Our target was a putative endonuclease from Bacillota: MKTKHYIYILECSDKTLYTGYTNDLENRLKAHNEGKGAKYTKSRLPVKMVYSETFDDKKEAMSREWFIKHRLTREEKLELIKKGKPL

The starting binder was a nanobody, numbered here sequentially along its chain: EVQLVESGGGLVQAGGSLRLFCAASGFTVSDDQMAWLRQAPGKRREWVADILPSGRTFYADSVKDRFTISRDNAKNTVSLQMNSLKPEDTAIYFCARLSPDPGRQTDDGYGFKFYWGQGTQVTVSS

Here is the predicted structure of the unmutated complex.
């Protein structure tokens, strides 16, 4: 009930996309931009959050993140971003 | 034993409709993320639609408003209703299941196992 789960896509400084999971979007974005997020994003700062999805169930969120990360092409990820609304 | 068996493919004229079915065994379709993907000759396999355990659905832009993914929990099946078919929709269509692989952690997150059916051919003639 009180815990929400998120998947998100960041646009990095080199215009590449990074997909991740968190239970706190604001703190996760801050961690990325402070160089404490992920190896991939640390060398590609600054990053901005361009897409997110919200879930009540952690397993569902983790499955969705994996699918987006491993089974969608860049073009398909851009399609999701285009349909999504900014936070 | 997990099995996914696709059916319902065939030859159809442009503008027509076709319904694909995926019969699942060895797991409950509503427990896991399920998807339809397709592969046209000479092209990479592409995502078409997916349905999450919650029932939320997502579609590729190329099929939005023409295709509908659904599931029947009583029959343990996933379906893809395809309307307004175009020659560009010609492909082998695959049903897929994404299952968690607990106890495994990678640089990219938690581990998952991806299951495929054999595929069913859809051919749309002009």
């Amino acid at each position: 009930m009180k815990t929400k789960h998120y998947i998100y896509i960041l646009e990095c400084s080199d215009k590449t996309l990074y997909t991740g999971y968190t239970n706190d979007l604001e703190n996760r974005l801050k961690a990325h931009n402070e160089g404490k997020g992920a190896k991939y994003t640390k060398s590609r700062l600054p990053v901005k959050m361009v897409y997110s999805e919200t879930f009540d169930d952690k397993k569902e969120a983790m499955s969705r993140e994996w699918f987006i990360k491993h089974r969608l092409t860049r073009e398909e990820k851009l399609e999701l971003i285009k349909k999504g609304k900014p936070l | 034993e997990v099995q996914l068996v696709e059916s319902g493919g065939g030859l159809v004229q442009a503008g027509g409709s076709l319904r694909l079915f995926c019969a699942a065994s060895g797991f409950t379709v509503s427990d896991d993320q399920m998807a339809w993907l397709r592969q046209a000759p000479g092209k990479r396999r592409e995502w078409v639609a997916d349905i999450l355990p919650s029932g939320r659905t997502f579609y590729a832009d190329s099929v939005k408003d023409r295709f509908t993914i659904s599931r029947d929990n009583a029959k343990n099946t996933v379906s893809l209703q395809m309307n307004s078919l175009k020659p560009e929709d010609t492909a082998i269509y695959f049903c897929a299941r994404l299952s968690p692989d607990p106890g495994r952690q990678t640089d990219d997150g938690y581990g998952f196992k991806f299951y495929w059916g054999q595929g069913t051919q859809v051919t749309v003639s002009s």

The site was largely helical. Target Trp66 and Phe67 formed an aromatic patch beside Met62 and Ser63, with charged Lys59, Glu60 and Arg64 nearby. The nanobody met this surface with its three binding loops, CDR1, CDR2 and CDR3, and part of its framework.

All structures and binding outcomes here were computed, not measured, and reflect how a structure predictor judged each interface. Each mutant was made from, and compared with, the best design so far, which I'll call the reference.

The first mutant combined arginine 56 to tyrosine in CDR2 with proline 100 to aspartate in CDR3, and was predicted to bind far worse. Arg56 had hydrogen-bonded to the backbone of target Thr54, while Pro100 had rested against target Lys59. The mutant could not be placed reliably, and either change might have been responsible.

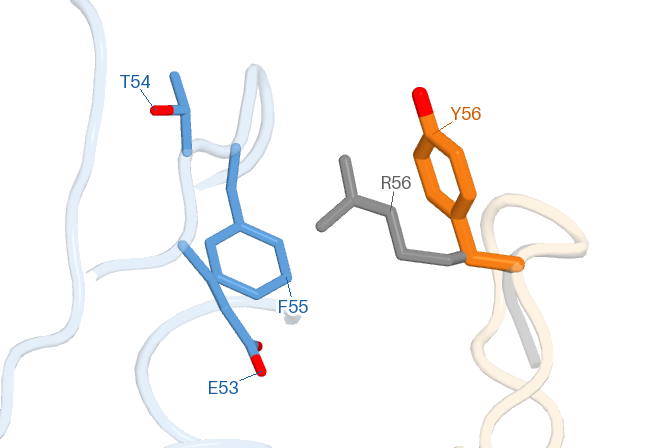
Arginine 56 to tyrosine, overlaid on the reference pose near target Glu53, Thr54 and Phe55, with the old side chain gray, the new orange and the target blue. In every panel, a dashed line is a polar contact in that particular model; the discussion ignores those that don't recur across predictions.

Changing leucine 98 to isoleucine in CDR3 made the modelled interaction much weaker. The leucine had nestled against target Ser63, Trp66 and Phe67, and no dependable pose emerged without it. Isoleucine is the same size but branches closer to the backbone, so shape probably mattered here.

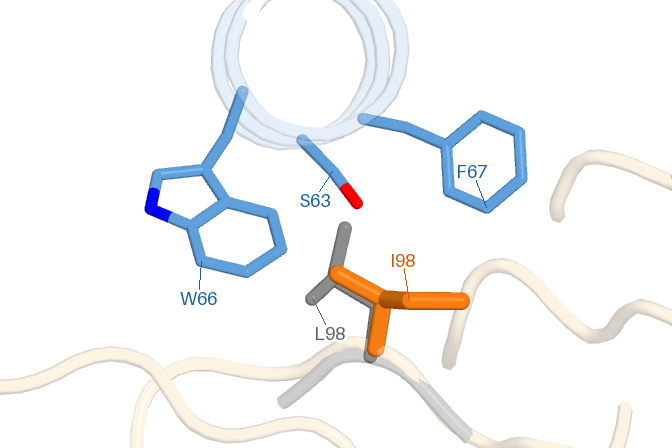
Leucine 98 to isoleucine, overlaid on the reference pose beside target Ser63, Trp66 and Phe67.

For aspartate 108 to tyrosine, also in CDR3, the predicted effect was negative. The aspartate had only grazed target Glu65, and the mutant's placement was uncertain, so the contacts offered little explanation.

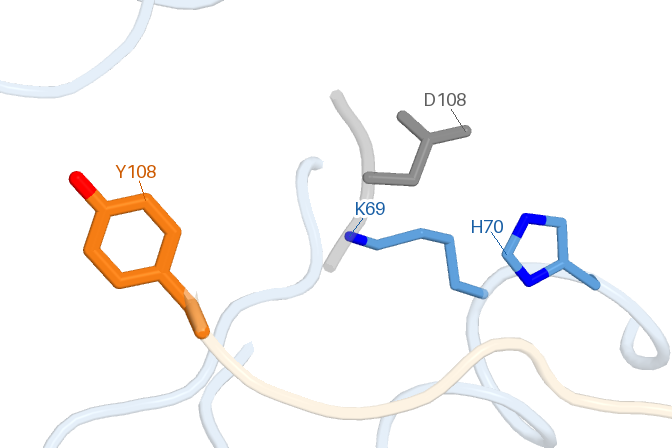
Aspartate 108 to tyrosine, overlaid on the reference pose near target Lys69 and His70.

Aspartate 108 to tryptophan was predicted to be harmful as well, and again left the pose unresolved. Both replacements exchanged a small acid for a bulky aromatic group, which may have suited this stretch of loop poorly.

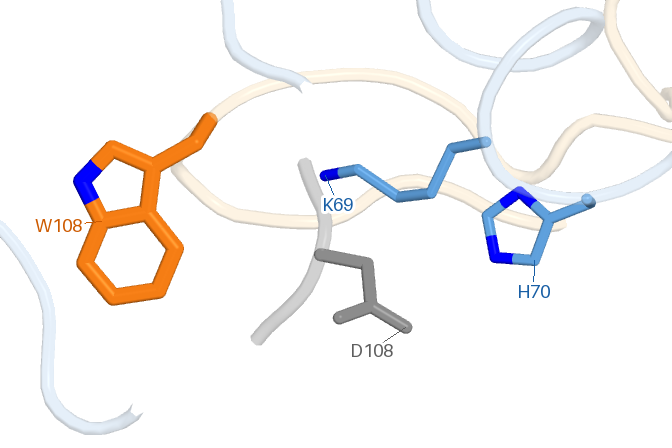
Aspartate 108 to tryptophan, overlaid on the reference pose near target Lys69 and His70.

Next came tyrosine 110 to phenylalanine with phenylalanine 114 to glutamate, a CDR3 pair predicted to be very harmful. Tyr110 had touched target Met62, and Phe114 had lain against target Trp66, Phe67 and Arg71. No convincing complex formed in the model. Putting a charge against aromatic rings seemed costlier than removing a hydroxyl, but this mutant could not separate the two.

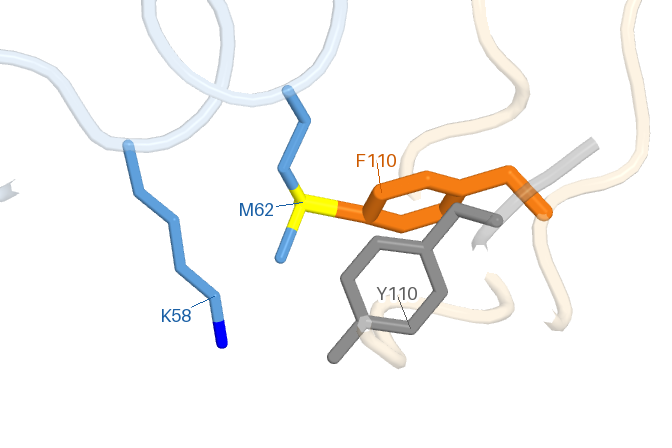
Tyrosine 110 to phenylalanine, with target Lys58 and Met62.

With glutamine 33 to leucine in CDR1, the modelled interaction got stronger. Glutamine had hydrogen-bonded to target Ser63 and the backbone of Arg64 while touching Phe67. Leucine gave up those bonds and packed against Ser63 and Phe67, and binder Asp50 gained contact with Phe67 too. A nonpolar neighbour for that ring was apparently worth more than the hydrogen bonds. This mutant became the reference.

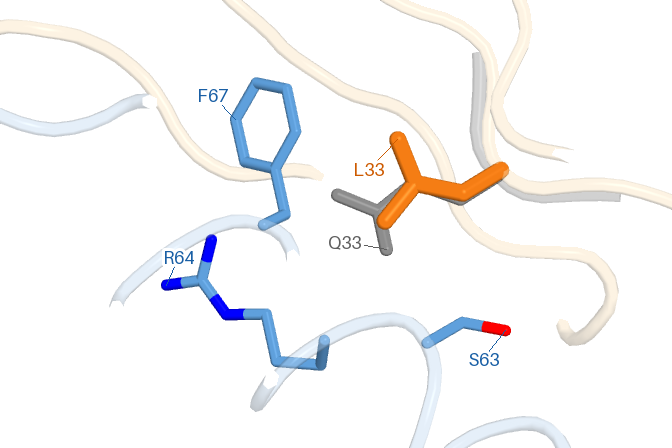
Glutamine 33 to leucine, with target Ser63, Arg64 and Phe67.

On that background, phenylalanine 112 to leucine in CDR3 had a strongly negative predicted effect. The ring had spanned target Met62, Ser63 and Trp66, and with leucine the binder found no clear position. The smaller side chain, though still hydrophobic, probably could not cover the same surface.

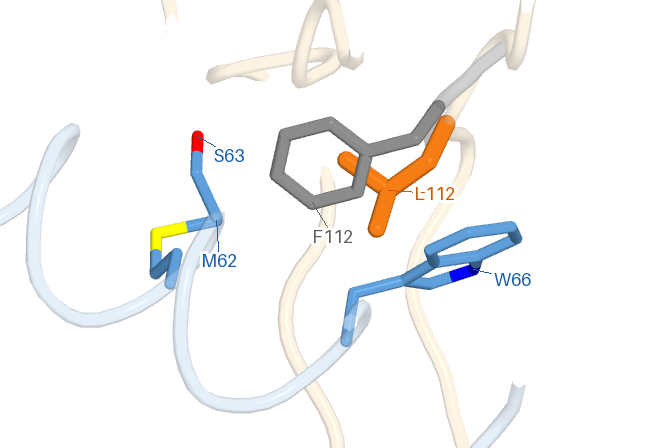
Phenylalanine 112 to leucine, with target Met62, Ser63 and Trp66.

The mutant carrying aspartate 50 to serine in CDR2 was predicted to bind much worse. Asp50 had formed a salt bridge with target Arg64 and touched Phe67. Short, neutral serine cannot supply that charge pairing, which may explain why no trustworthy pose remained.

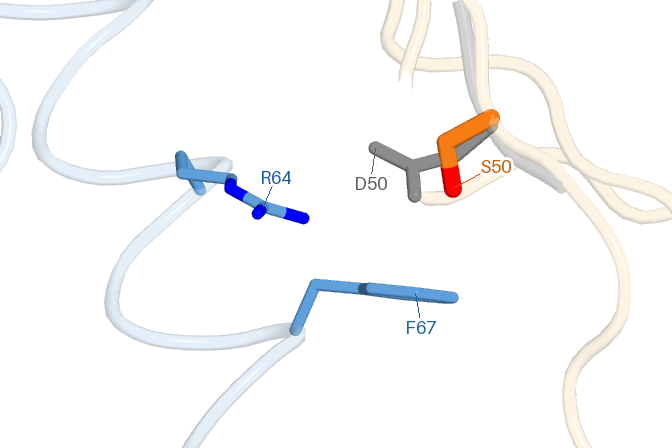
Aspartate 50 to serine, overlaid on the reference pose beside target Arg64 and Phe67.

Leucine 33 to isoleucine, together with aspartate 108 to glutamate, weakened the modelled interaction greatly. Leu33 had sat against target Ser63 and Phe67, whereas Asp108 had no consistent partner in this reference. The mutant's pose was uncertain. Altered branching beside the ring was a plausible cause, although the longer acid could also have contributed.

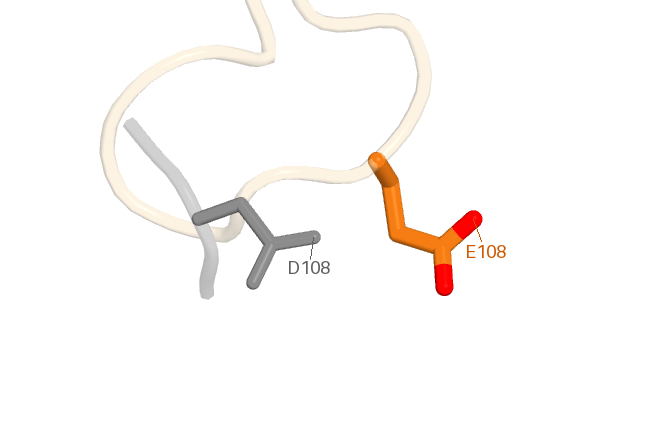
Aspartate 108 to glutamate, overlaid on the reference pose, with no target residue close enough to draw.

Proline 100 to tyrosine and aspartate 107 to proline, both in CDR3, were jointly predicted to be helpful. Tyr100 lay against target Lys59 as proline had, and binder Asp32 gained a salt bridge to that lysine. Position 107 made no lasting contact before or after. The ring may have offered the lysine more surface, or moving a proline may have reshaped the loop. Both changes joined Leu33 in the new reference.

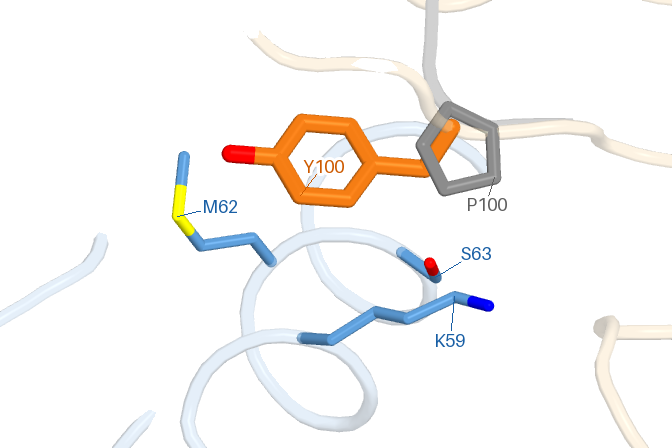
Proline 100 to tyrosine, with target Lys59, Met62 and Ser63.

In CDR1, aspartate 31 to proline with leucine 33 to methionine gave a mutant predicted to bind worse. Position 31 kept its backbone hydrogen bond to target Lys59. Methionine still reached target Phe67 but touched Arg64 in place of Ser63. Binder Asp50 lost contact with Phe67, and binder Arg44 lost a salt bridge to target Glu75. New framework contacts with target Leu80 and Lys83 apparently did not compensate.

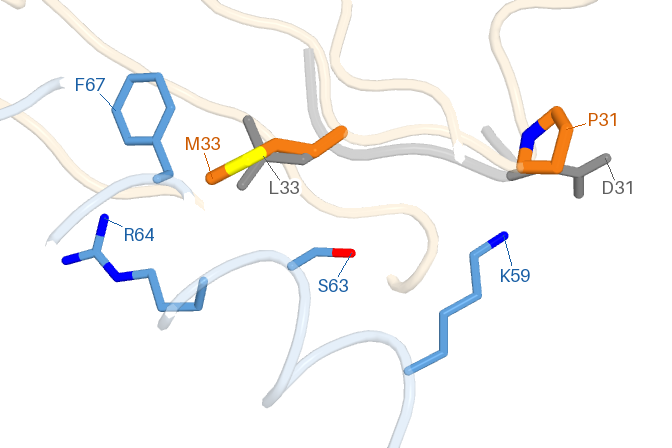
Leucine 33 to methionine and aspartate 31 to proline, with target Lys59, Ser63, Arg64 and Phe67.

Aspartate 50 to tryptophan was predicted to be severely harmful. It removed the acid paired with target Arg64, introduced bulk beside Phe67, and left no reliable pose. Since both a small and a large neutral replacement had fared badly, the missing charge was the simplest shared explanation.

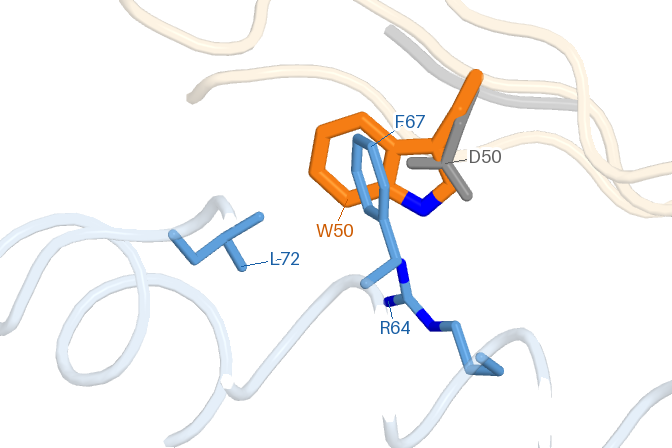
Aspartate 50 to tryptophan, overlaid on the reference pose near target Arg64, Phe67 and Leu72.

When leucine 33 to glutamate was paired with serine 54 to tyrosine, the modelled interaction became far weaker. Leu33 had covered part of target Phe67, and Ser54 in CDR2 had hydrogen-bonded to target Glu60 through both backbone and side chain. The mutant had no settled placement. A charge beside the ring, crowding near Glu60, or both could have been responsible.

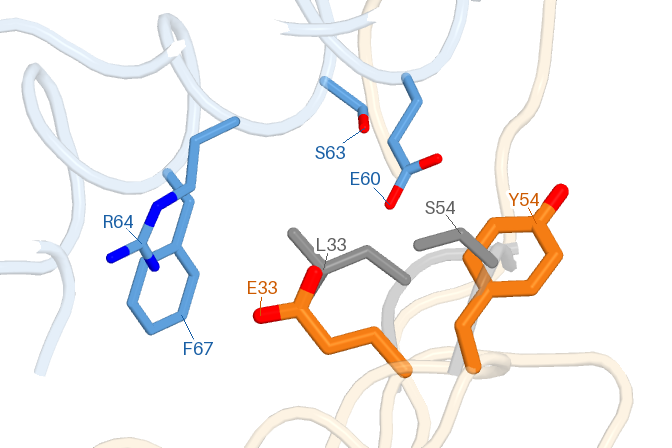
Leucine 33 to glutamate and serine 54 to tyrosine, with target Glu60, Ser63, Arg64 and Phe67.

Serine 54 to lysine with tyrosine 110 to phenylalanine was predicted to be harmless but no improvement, so the reference stood. Lysine lost serine's side-chain hydrogen bond, kept the backbone one to target Glu60, and lay along Asp57 and Glu60, acidic surroundings that may have suited it. Phe110 still touched target Met62. Its tolerance here suggested that Glu114 had caused the earlier pair's loss.

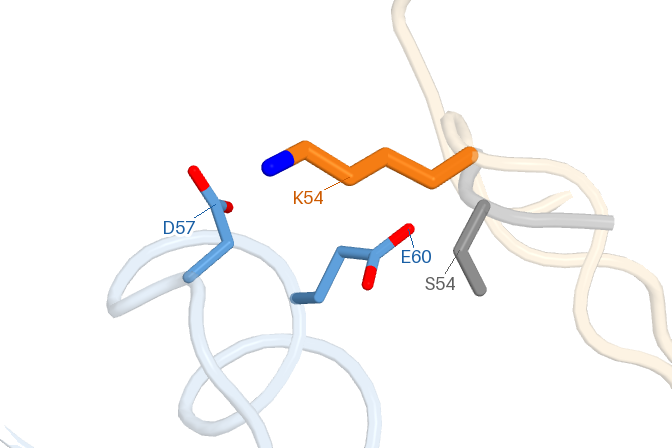
Serine 54 to lysine, with target Asp57 and Glu60.

For phenylalanine 58 to glycine in CDR2 plus tyrosine 100 to isoleucine, the predicted effect was strongly negative. Phe58 had leaned on target Glu53 and Arg64, and Tyr100 on Lys59. The binder now adopted a different pose, with Gly58 just brushing target Arg71 and Ile100 against target Lys85 and Pro86. Removing the ring at 58 may have taken away a support for the original arrangement.

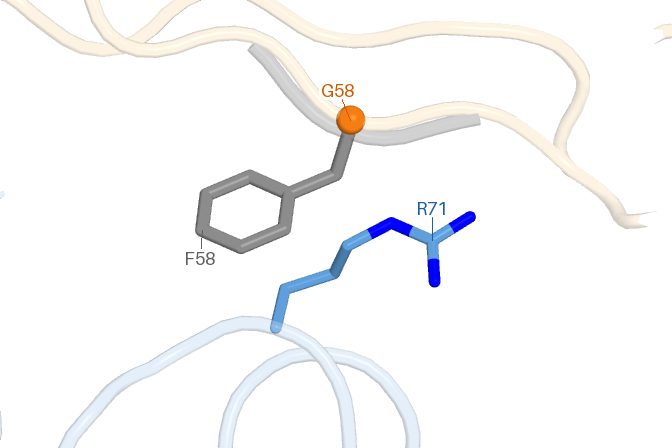
Phenylalanine 58 to glycine near target Arg71, with the reference binder overlaid on the mutant's pose.

Tyrosine 100 to isoleucine alone left predicted binding about the same, and the reference was kept. Isoleucine preserved the contact with target Lys59, which binder Tyr110 now touched too. The salt bridges from binder Asp32 and Arg44 disappeared without evident net cost. Position 100 therefore seemed not to need an aromatic ring, and Gly58 became the likely cause of the preceding loss.

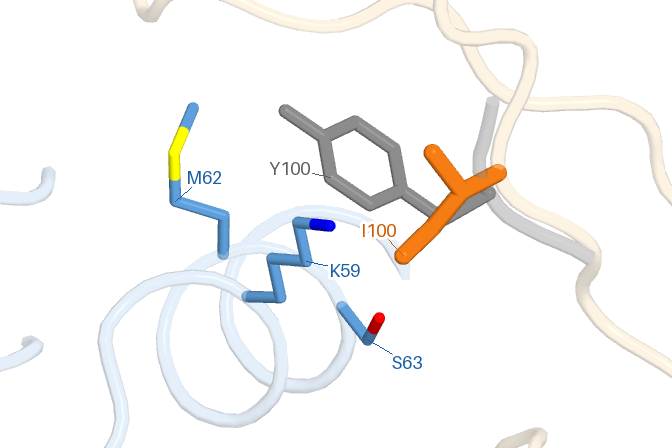
Tyrosine 100 to isoleucine, with target Lys59, Met62 and Ser63.

The best design overall carried glutamine 33 to leucine, proline 100 to tyrosine and aspartate 107 to proline. Its interface was confidently modelled, and it was predicted to bind far better than the start.

Its sequence was: EVQLVESGGGLVQAGGSLRLFCAASGFTVSDDLMAWLRQAPGKRREWVADILPSGRTFYADSVKDRFTISRDNAKNTVSLQMNSLKPEDTAIYFCARLSYDPGRQTPDGYGFKFYWGQGTQVTVSS

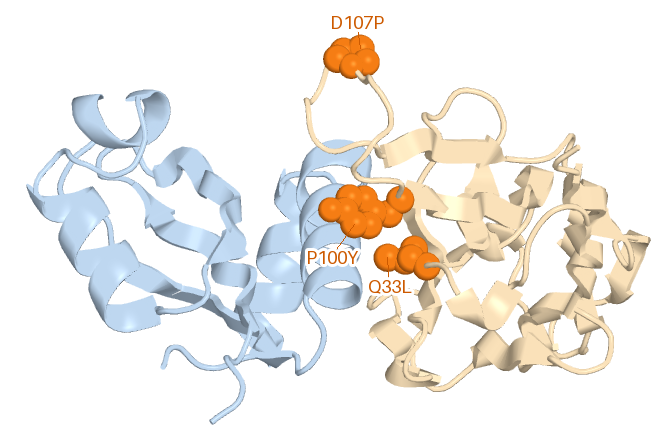
The whole final complex, with the target pale blue, the binder pale orange and the side chains that differ from the start as orange spheres.

So what did this target want from a binder? The predictions favored closely fitted hydrophobic side chains around target Ser63, Trp66 and Phe67: leucines at binder positions 33 and 98, phenylalanine at 112 and probably at 114. Beside target Arg64, they favored aspartate at 50 and, by inference, phenylalanine at 58. Framework Trp47 also lay against Phe67, though it was never varied.

The predictions allowed more freedom elsewhere in the binder. With Pro107 present, either tyrosine or isoleucine served at 100, and lysine at 54 was tolerated together with phenylalanine at 110. They argued against shifting the branch at 98, shrinking 112, removing the acid at 50 and putting large aromatics at 108. Less certainly, because those changes came in pairs, they also argued against isoleucine or methionine at 33, and against glutamate at 33 or 114, facing the target's aromatic patch.